The target was pyrroloquinoline quinone biosynthesis protein D from Hyphomicrobiales.

Target sequence: METSAKPRLPRGVKLRHDDVRQRWTLLAPERIFEVDGTAAAVLQLCDGERDLGRIVAELAARYNAPPAMIEKDVVAMLGDLEAKRVLDL

Starting nanobody, numbered sequentially along the chain: DVQLVESGGGLVNPGGSLRLSCAASGRTFSTYTMGWFRQAPGKEREFVVAIDWSGNIQDAVSLEGRFTISRDNAKNTVYLQINSLRPEDTAVYYCASVFFRPRVGSKTEDDFDYWGQGTLVTVSS

Predicted structure:
Amino acid sequence: METSAKPRLPRGVKLRHDDVRQRWTLLAPERIFEVDGTAAAVLQLCDGERDLGRIVAELAARYNAPPAMIEKDVVAMLGDLEAKRVLDL
Amino acid sequence: DVQLVESGGGLVNPGGSLRLSCAASGRTFSTYTMGWFRQAPGKEREFVVAIDWSGNIQDAVSLEGRFTISRDNAKNTVYLQINSLRPEDTAVYYCASVFFRPRVGSKTEDDFDYWGQGTLVTVSS
């Protein structure tokens, strides 16, 4: 993944919080994915404006950790979602 | 460097309730995701419920809300409240933890790095 990439949710894909069940879901055409709260935190920063470096830096600050401890897991999740065609890089 | 010790297991009657505890030692309890798994005899270890450091909870929907997780950061302890116990809830219950592991889909044991030794819950038949 290029560090200059600006991840975003494609048209028709939305991140939602189910207030009744206290769960996060990623809704796509004819597909629904359950996501955990940490994955939701990553996806909320995937706005098409933030590049990978900025996303990692903001999460590292939020989780009080070095960016290096955050970056590998962010890249892995974003790559998995791109392969599933529910995230644009 | 993270150690987890479960307690509170035992023999209970169907319909009863039980609270399990998991004492964490080492750094990082308040910043880690904590979870519970269980393993019935002859079955794979299965996800029960998890709570992240911000309080977001993910549970196994098939368990119908009978399993409730909470954490007490002052005591470095996570709890599992099990209500309306059934014979099929008989299992070894494991506490688990991991730092920052965003997950899409159901949680599996590969999503967690640290494990306790387990505590046995037996529901009489």

All structures and binding outcomes here are computational predictions, and none has been measured.

## Variant 1: D52I + I57V + G105I

In the binder's CDR2, Asp52 grazed the target's Gly37 and Thr38, and Ile57 brushed Gln22. In CDR3, Gly105 shared a backbone hydrogen bond with target Glu34. Predicted affinity was far lower than for the starting design, and the complex could not be modelled reliably. A branched side chain may not fit where glycine met the target's strand, though any of the mutations could have contributed.

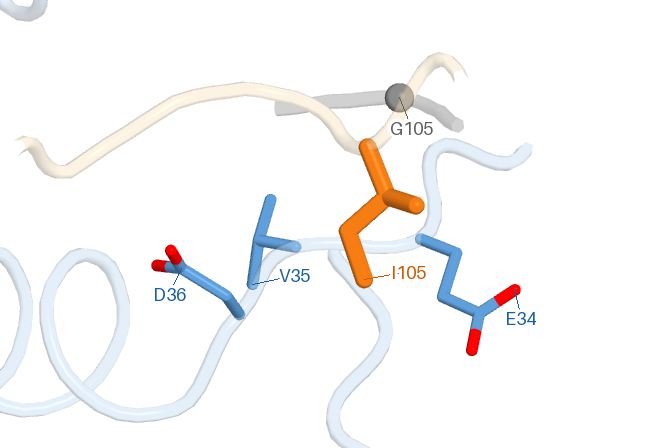
G105I beside target Glu34, Val35 and Asp36, with the old side chain gray, the new one orange and target residues blue. The close-ups each come from a single predicted structure, whose polar contacts are dashed; the description keeps to bonds found in a majority of the models.

## Variant 2: D52E + F100Y

Binder Asp52 made only light contact, whereas Phe100 in CDR3 nestled among the target's helices, against Thr38, Tyr63, Ile70, Asp73 and Val74. Computed binding fell sharply. The pose shifted, with Tyr100 hydrogen-bonding to target Asp80 and Glu52 approaching the like-charged target Asp36. The largely nonpolar pocket may have been a poor home for a hydroxyl.

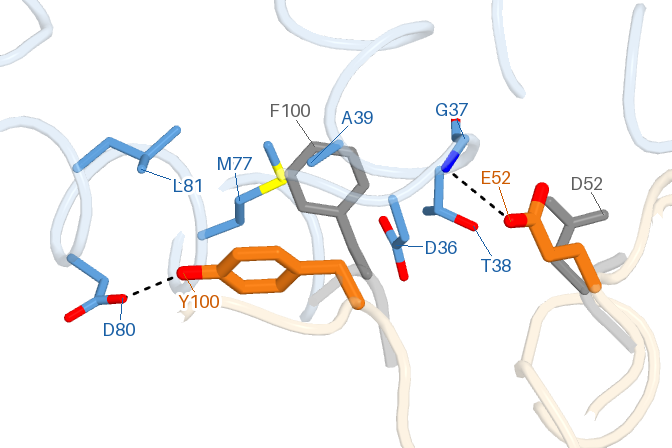
F100Y and D52E near target Asp36, Thr38, Met77 and Asp80, with the old binder superimposed on the new pose.

## Variant 3: F99P + V104Q

In CDR3, Phe99 covered the target's Tyr63, Ala65, Met69 and Ile70, while Val104 filled a hydrophobic patch of Phe33, Val35, Met77 and Leu81. Predicted affinity was much lower. Pro99 retained only Met69, and Gln104 kept Val35 while hydrogen-bonding to target Asp80. That bond probably could not replace the lost nonpolar contact.

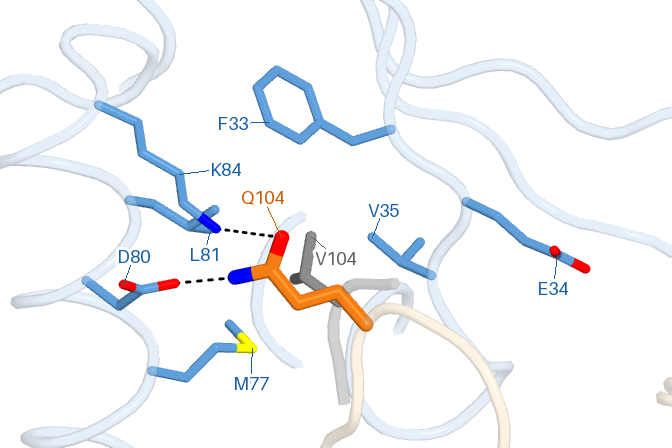
V104Q among target Phe33, Val35, Met77, Asp80 and Leu81.

## Variant 4: F99G + F100W

These neighbouring binder phenylalanines both touched target Tyr63 and Ile70. Computed binding went down steeply. Gly99 made no lasting contact, and although Trp100 stayed in the pocket and reached target Val42, binder Arg101 lost its salt bridge to Asp73. A larger ring beside a flexible glycine may have unsettled the loop.

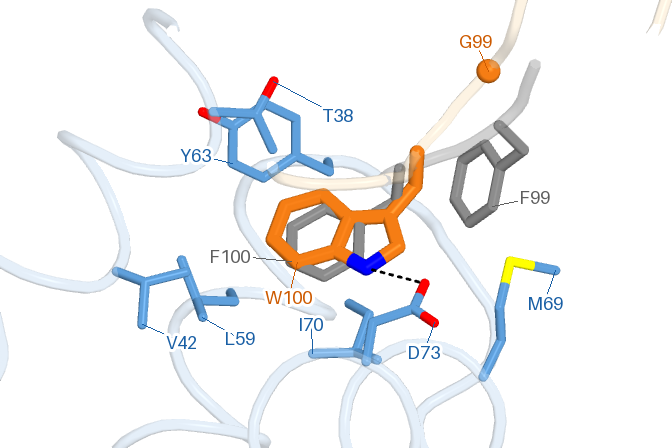
F100W and F99G with target Val42, Tyr63, Met69, Ile70 and Asp73.

## Variant 5: D52Q + G105Y

Binder Asp52 lay by target Gly37 and Thr38, and Gly105 paired with the backbone of target Glu34. The variant had far lower predicted affinity and no dependable pose. As in variant 1, crowding at position 105 was plausible, but both variants also replaced Asp52.

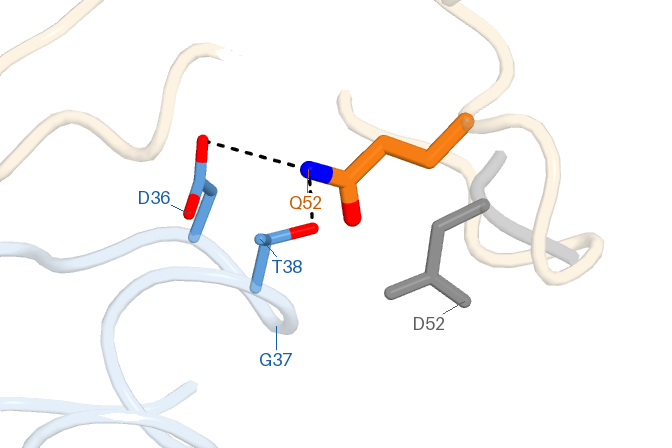
D52Q beside target Asp36, Gly37 and Thr38.

## Variant 6: N56S + Q58N + R103K

In CDR2, Asn56 rested on target Gly37 and Gln58 on Glu34, while Arg103 in CDR3 held target Asp36 through its backbone. Computed binding went up, making this the best design so far. Ser56 hydrogen-bonded to the target's Gln22 backbone, Asn58 bonded to Glu34, and Lys103 preserved the bonds to Asp36. Binder Asp52 also gained a bond to the backbone of target Thr38, suggesting that shorter side chains let CDR2 settle closer.

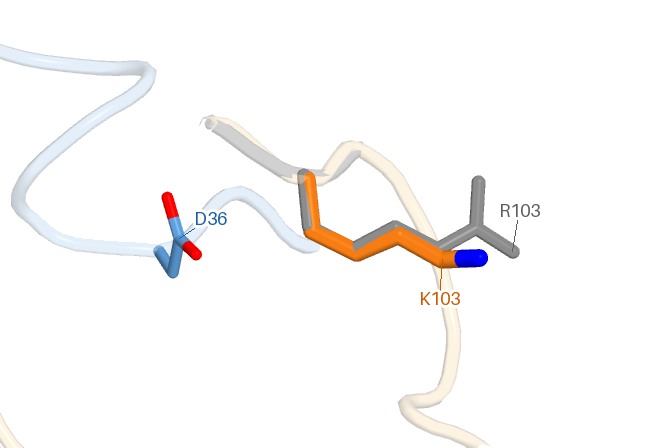
R103K next to target Asp36.

## Variant 7: D59E + P102F

Binder Asp59 formed a salt bridge with target Arg23, and Pro102 in CDR3 sat against Thr38, Ala39, Val42, Asp73 and Met77. Predicted affinity dropped far below that of variant 6. No trustworthy pose emerged, perhaps because phenylalanine overfilled the space between helices and removed proline's restraint on the loop.

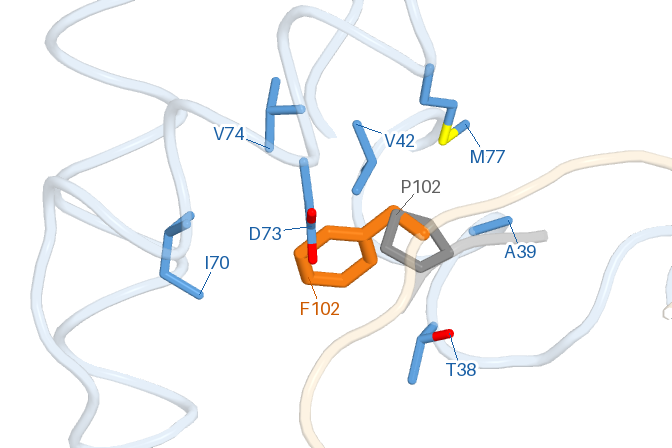
P102F among target Thr38, Ala39, Val42, Asp73 and Met77.

## Variant 8: G55R + N58D

In CDR2, Gly55 skimmed target Gln22, and Asn58 bonded to Glu34 while touching Asp36. Computed binding was essentially unchanged, and variant 6 was retained. Arg55 found no steady partner, and Asp58 lost the Glu34 bond and sat near the negative charge of target Asp36. The contacts did not explain why this cost so little.

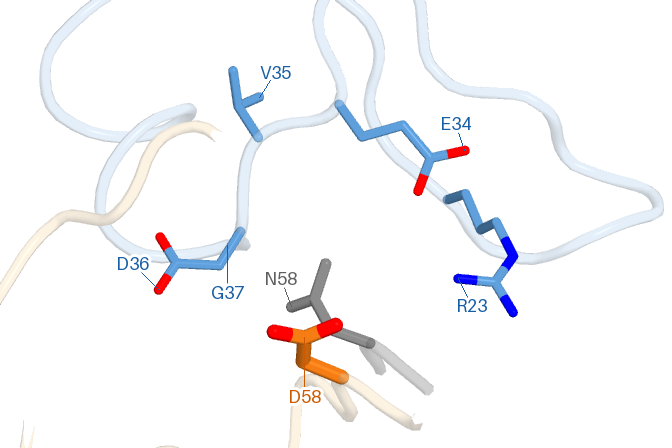
N58D near target Arg23, Glu34 and Asp36.

## Variant 9: I57Y + F100T

Binder Ile57 paired with the backbone of target Gln22, and Phe100 now also reached Val42 and Leu59 in its pocket. Predicted affinity was far lower. Tyr57 leaned on Gln22 without the backbone bond, and Thr100 touched only target Thr38. Leaving the pocket mostly empty was the likelier cause.

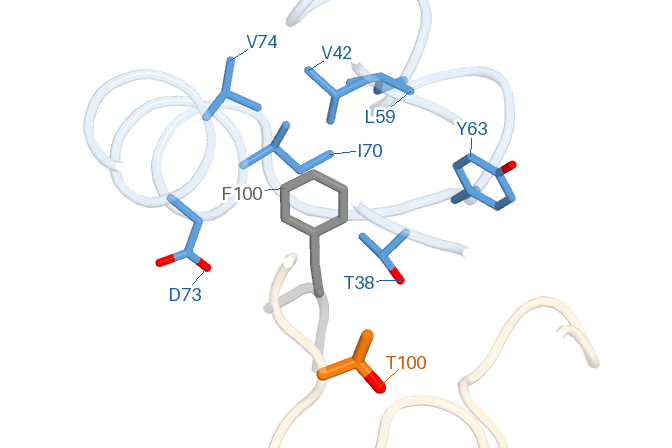
F100T with target Thr38, Val42, Leu59, Tyr63, Ile70 and Val74.

## Variant 10: D59E + F99V

Binder Asp59 was salt-bridged to target Arg23, and Phe99 spread over Tyr63, Ala65, Met69 and Ile70. Computed binding rose, and both mutations were carried forward. Glu59 only brushed Arg23 and Val99 kept just Met69, so the contacts did not account for the gain. Tolerance of D59E here pointed to P102F in variant 7, and the dispensable ring at 99 cast more suspicion on the accompanying mutations in variants 3 and 4.

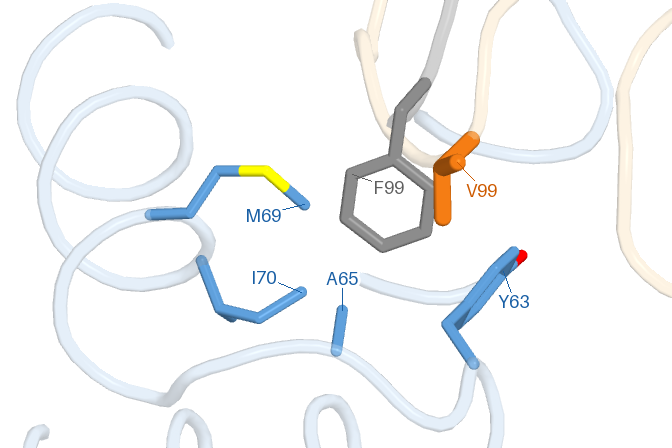
F99V beside target Tyr63, Ala65, Met69 and Ile70.

## Variant 11: S56H + F100L

Binder Ser56 lightly touched target Gln22, Trp24 and Gly37, while Phe100 filled the helical pocket. Predicted affinity was much lower than for variant 10. His56 bonded to the backbones of Gln22 and Gly37, but binder Ile57 lost its own bond to Gln22. Leu100 reached only target Thr38, Tyr63 and Ile70, suggesting that hydrophobicity without the ring's shape was insufficient.

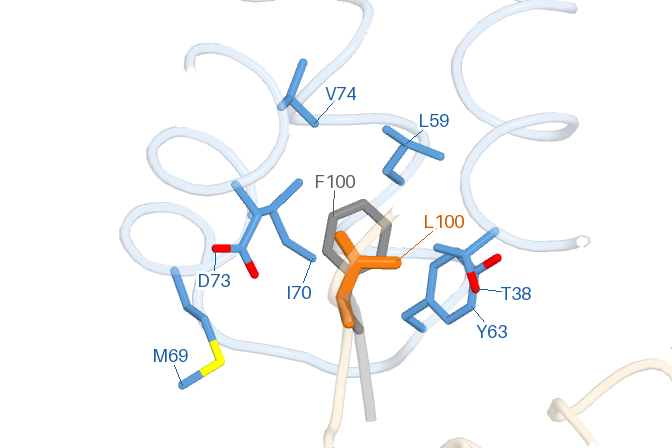
F100L among target Thr38, Leu59, Tyr63, Ile70 and Val74.

## Variant 12: S54D + S106P

Neither Ser54 in CDR2 nor Ser106 in CDR3 had a steady target contact. Predicted affinity was higher, and this became the best design so far. Asp54 hydrogen-bonded to target Trp24, whose ring NH suits a carboxylate. In CDR1, Thr31 gained contact with target Tyr63 and Thr33 bonded to Thr38. Pro106 made no lasting contact but may have stiffened CDR3, so either mutation could have helped.

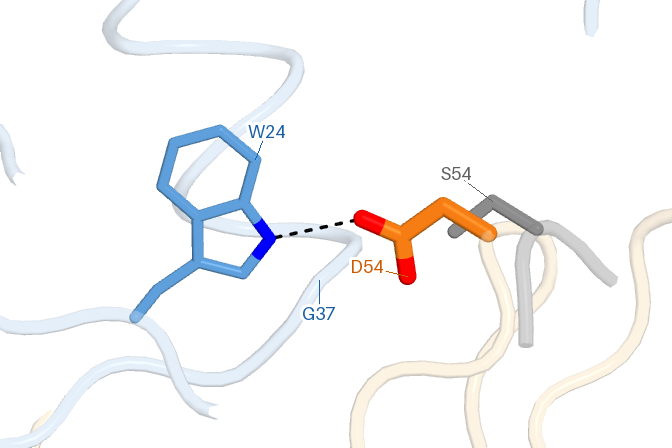
S54D beside target Trp24 and Gly37.

## Variant 13: N58D + F100Y

Binder Asn58 lay against target Asp36, and Phe100 occupied its pocket. Computed binding went down sharply relative to variant 12. Asp58 lost steady contact, Tyr100 no longer reached target Val42, Leu59 or Val74, and binder Arg101 lost its salt bridge to Asp73. Since N58D had been tolerated in variant 8, the added hydroxyl was the stronger suspect.

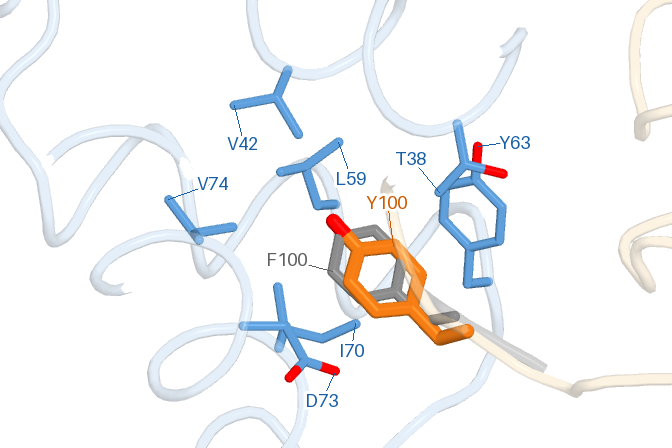
F100Y with target Val42, Leu59, Tyr63, Asp73 and Val74.

## Variant 14: S56N + I57L

Binder Ser56 hydrogen-bonded to the backbone of target Gly37, and Ile57 to that of Gln22. Predicted affinity was lower. Leu57 kept its backbone bond, while Asn56 bonded to target His17 and Trp24 instead of Gly37. Binder Thr33 lost its bond to target Thr38, so these larger or differently branched residues may have nudged the surrounding loops.

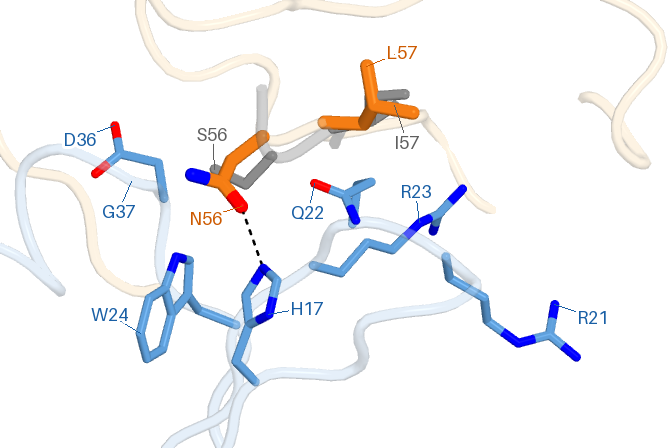
S56N and I57L near target His17, Gln22, Trp24 and Gly37.

## Variant 15: S56R + V104I

Binder Ser56 bonded to target Gly37, and Val104 sat against Phe33, Val35, Met77 and Leu81. Computed binding fell a long way. Ile104 kept the same partners, and Arg56 reached target Gln44, but binder Asp52 and Trp53 lost their bonds to Thr38 and Gly37, respectively. Arginine probably crowded CDR2, although isoleucine could also have been too bulky.

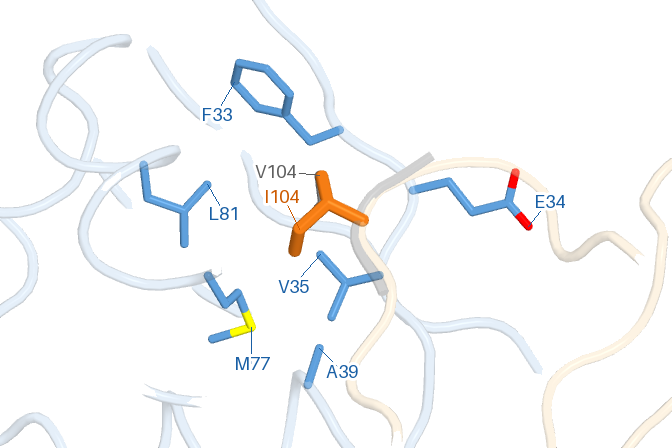
V104I among target Phe33, Val35, Met77 and Leu81.

## Variant 16: F100I + V104T

Binder Phe100 occupied the pocket between the target's helices, and Val104 the patch around Phe33. Predicted affinity was far lower. The binder adopted a different pose, with Ile100 against target Phe33, Val35, Leu81 and Lys84, and Thr104 without steady contact. Weakening both hydrophobic anchors probably left too little to hold CDR3 in place.

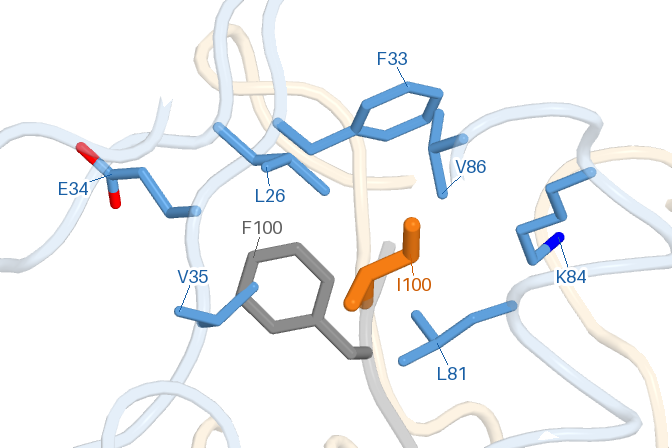
F100I near target Phe33, Val35, Leu81 and Lys84, with the old binder superimposed on the new pose.

## What the predictions favor

Variant 12 was the best overall, carrying S54D + N56S + Q58N + D59E + F99V + R103K + S106P. Its interface was modelled with confidence, and its predicted affinity was far higher than the starting design's.

Final sequence: DVQLVESGGGLVNPGGSLRLSCAASGRTFSTYTMGWFRQAPGKEREFVVAIDWDGSINEAVSLEGRFTISRDNAKNTVYLQINSLRPEDTAVYYCASVVFRPKVGPKTEDDFDYWGQGTLVTVSS

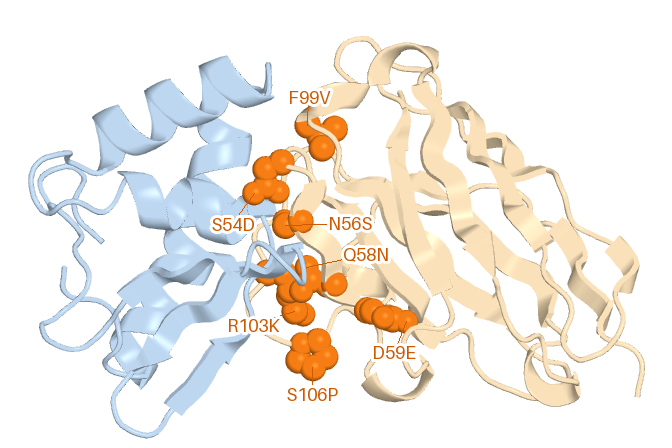
The final complex, with the target pale blue, the binder pale orange and side chains that differ from the start as orange spheres.

Mutations were always combined, so individual preferences remain inferences. In CDR3, the predictions favored phenylalanine at 100 in the pocket lined by target Val42, Leu59, Tyr63, Ile70 and Val74, proline at 102 between the helices, and valine at 104 against target Phe33, Val35, Met77 and Leu81. Backbone bonds from binder Lys103 and Gly105 held target Asp36 and Glu34, while the positive Arg101 and Lys107 paired with target Asp73 and Asp36. Valine sufficed at 99.

In CDR2, the predictions favored small polar residues: Asp52 and Ser56 by target Gly37, and Asp54 by Trp24. Binder Trp53 lay against target Arg62 and Tyr63, and Ile57 paired with the Gln22 backbone. The changes to avoid, on this evidence, were replacing the binder's Phe100, Val104 or Asp52, even conservatively, and adding bulk at 56, 102 or 105.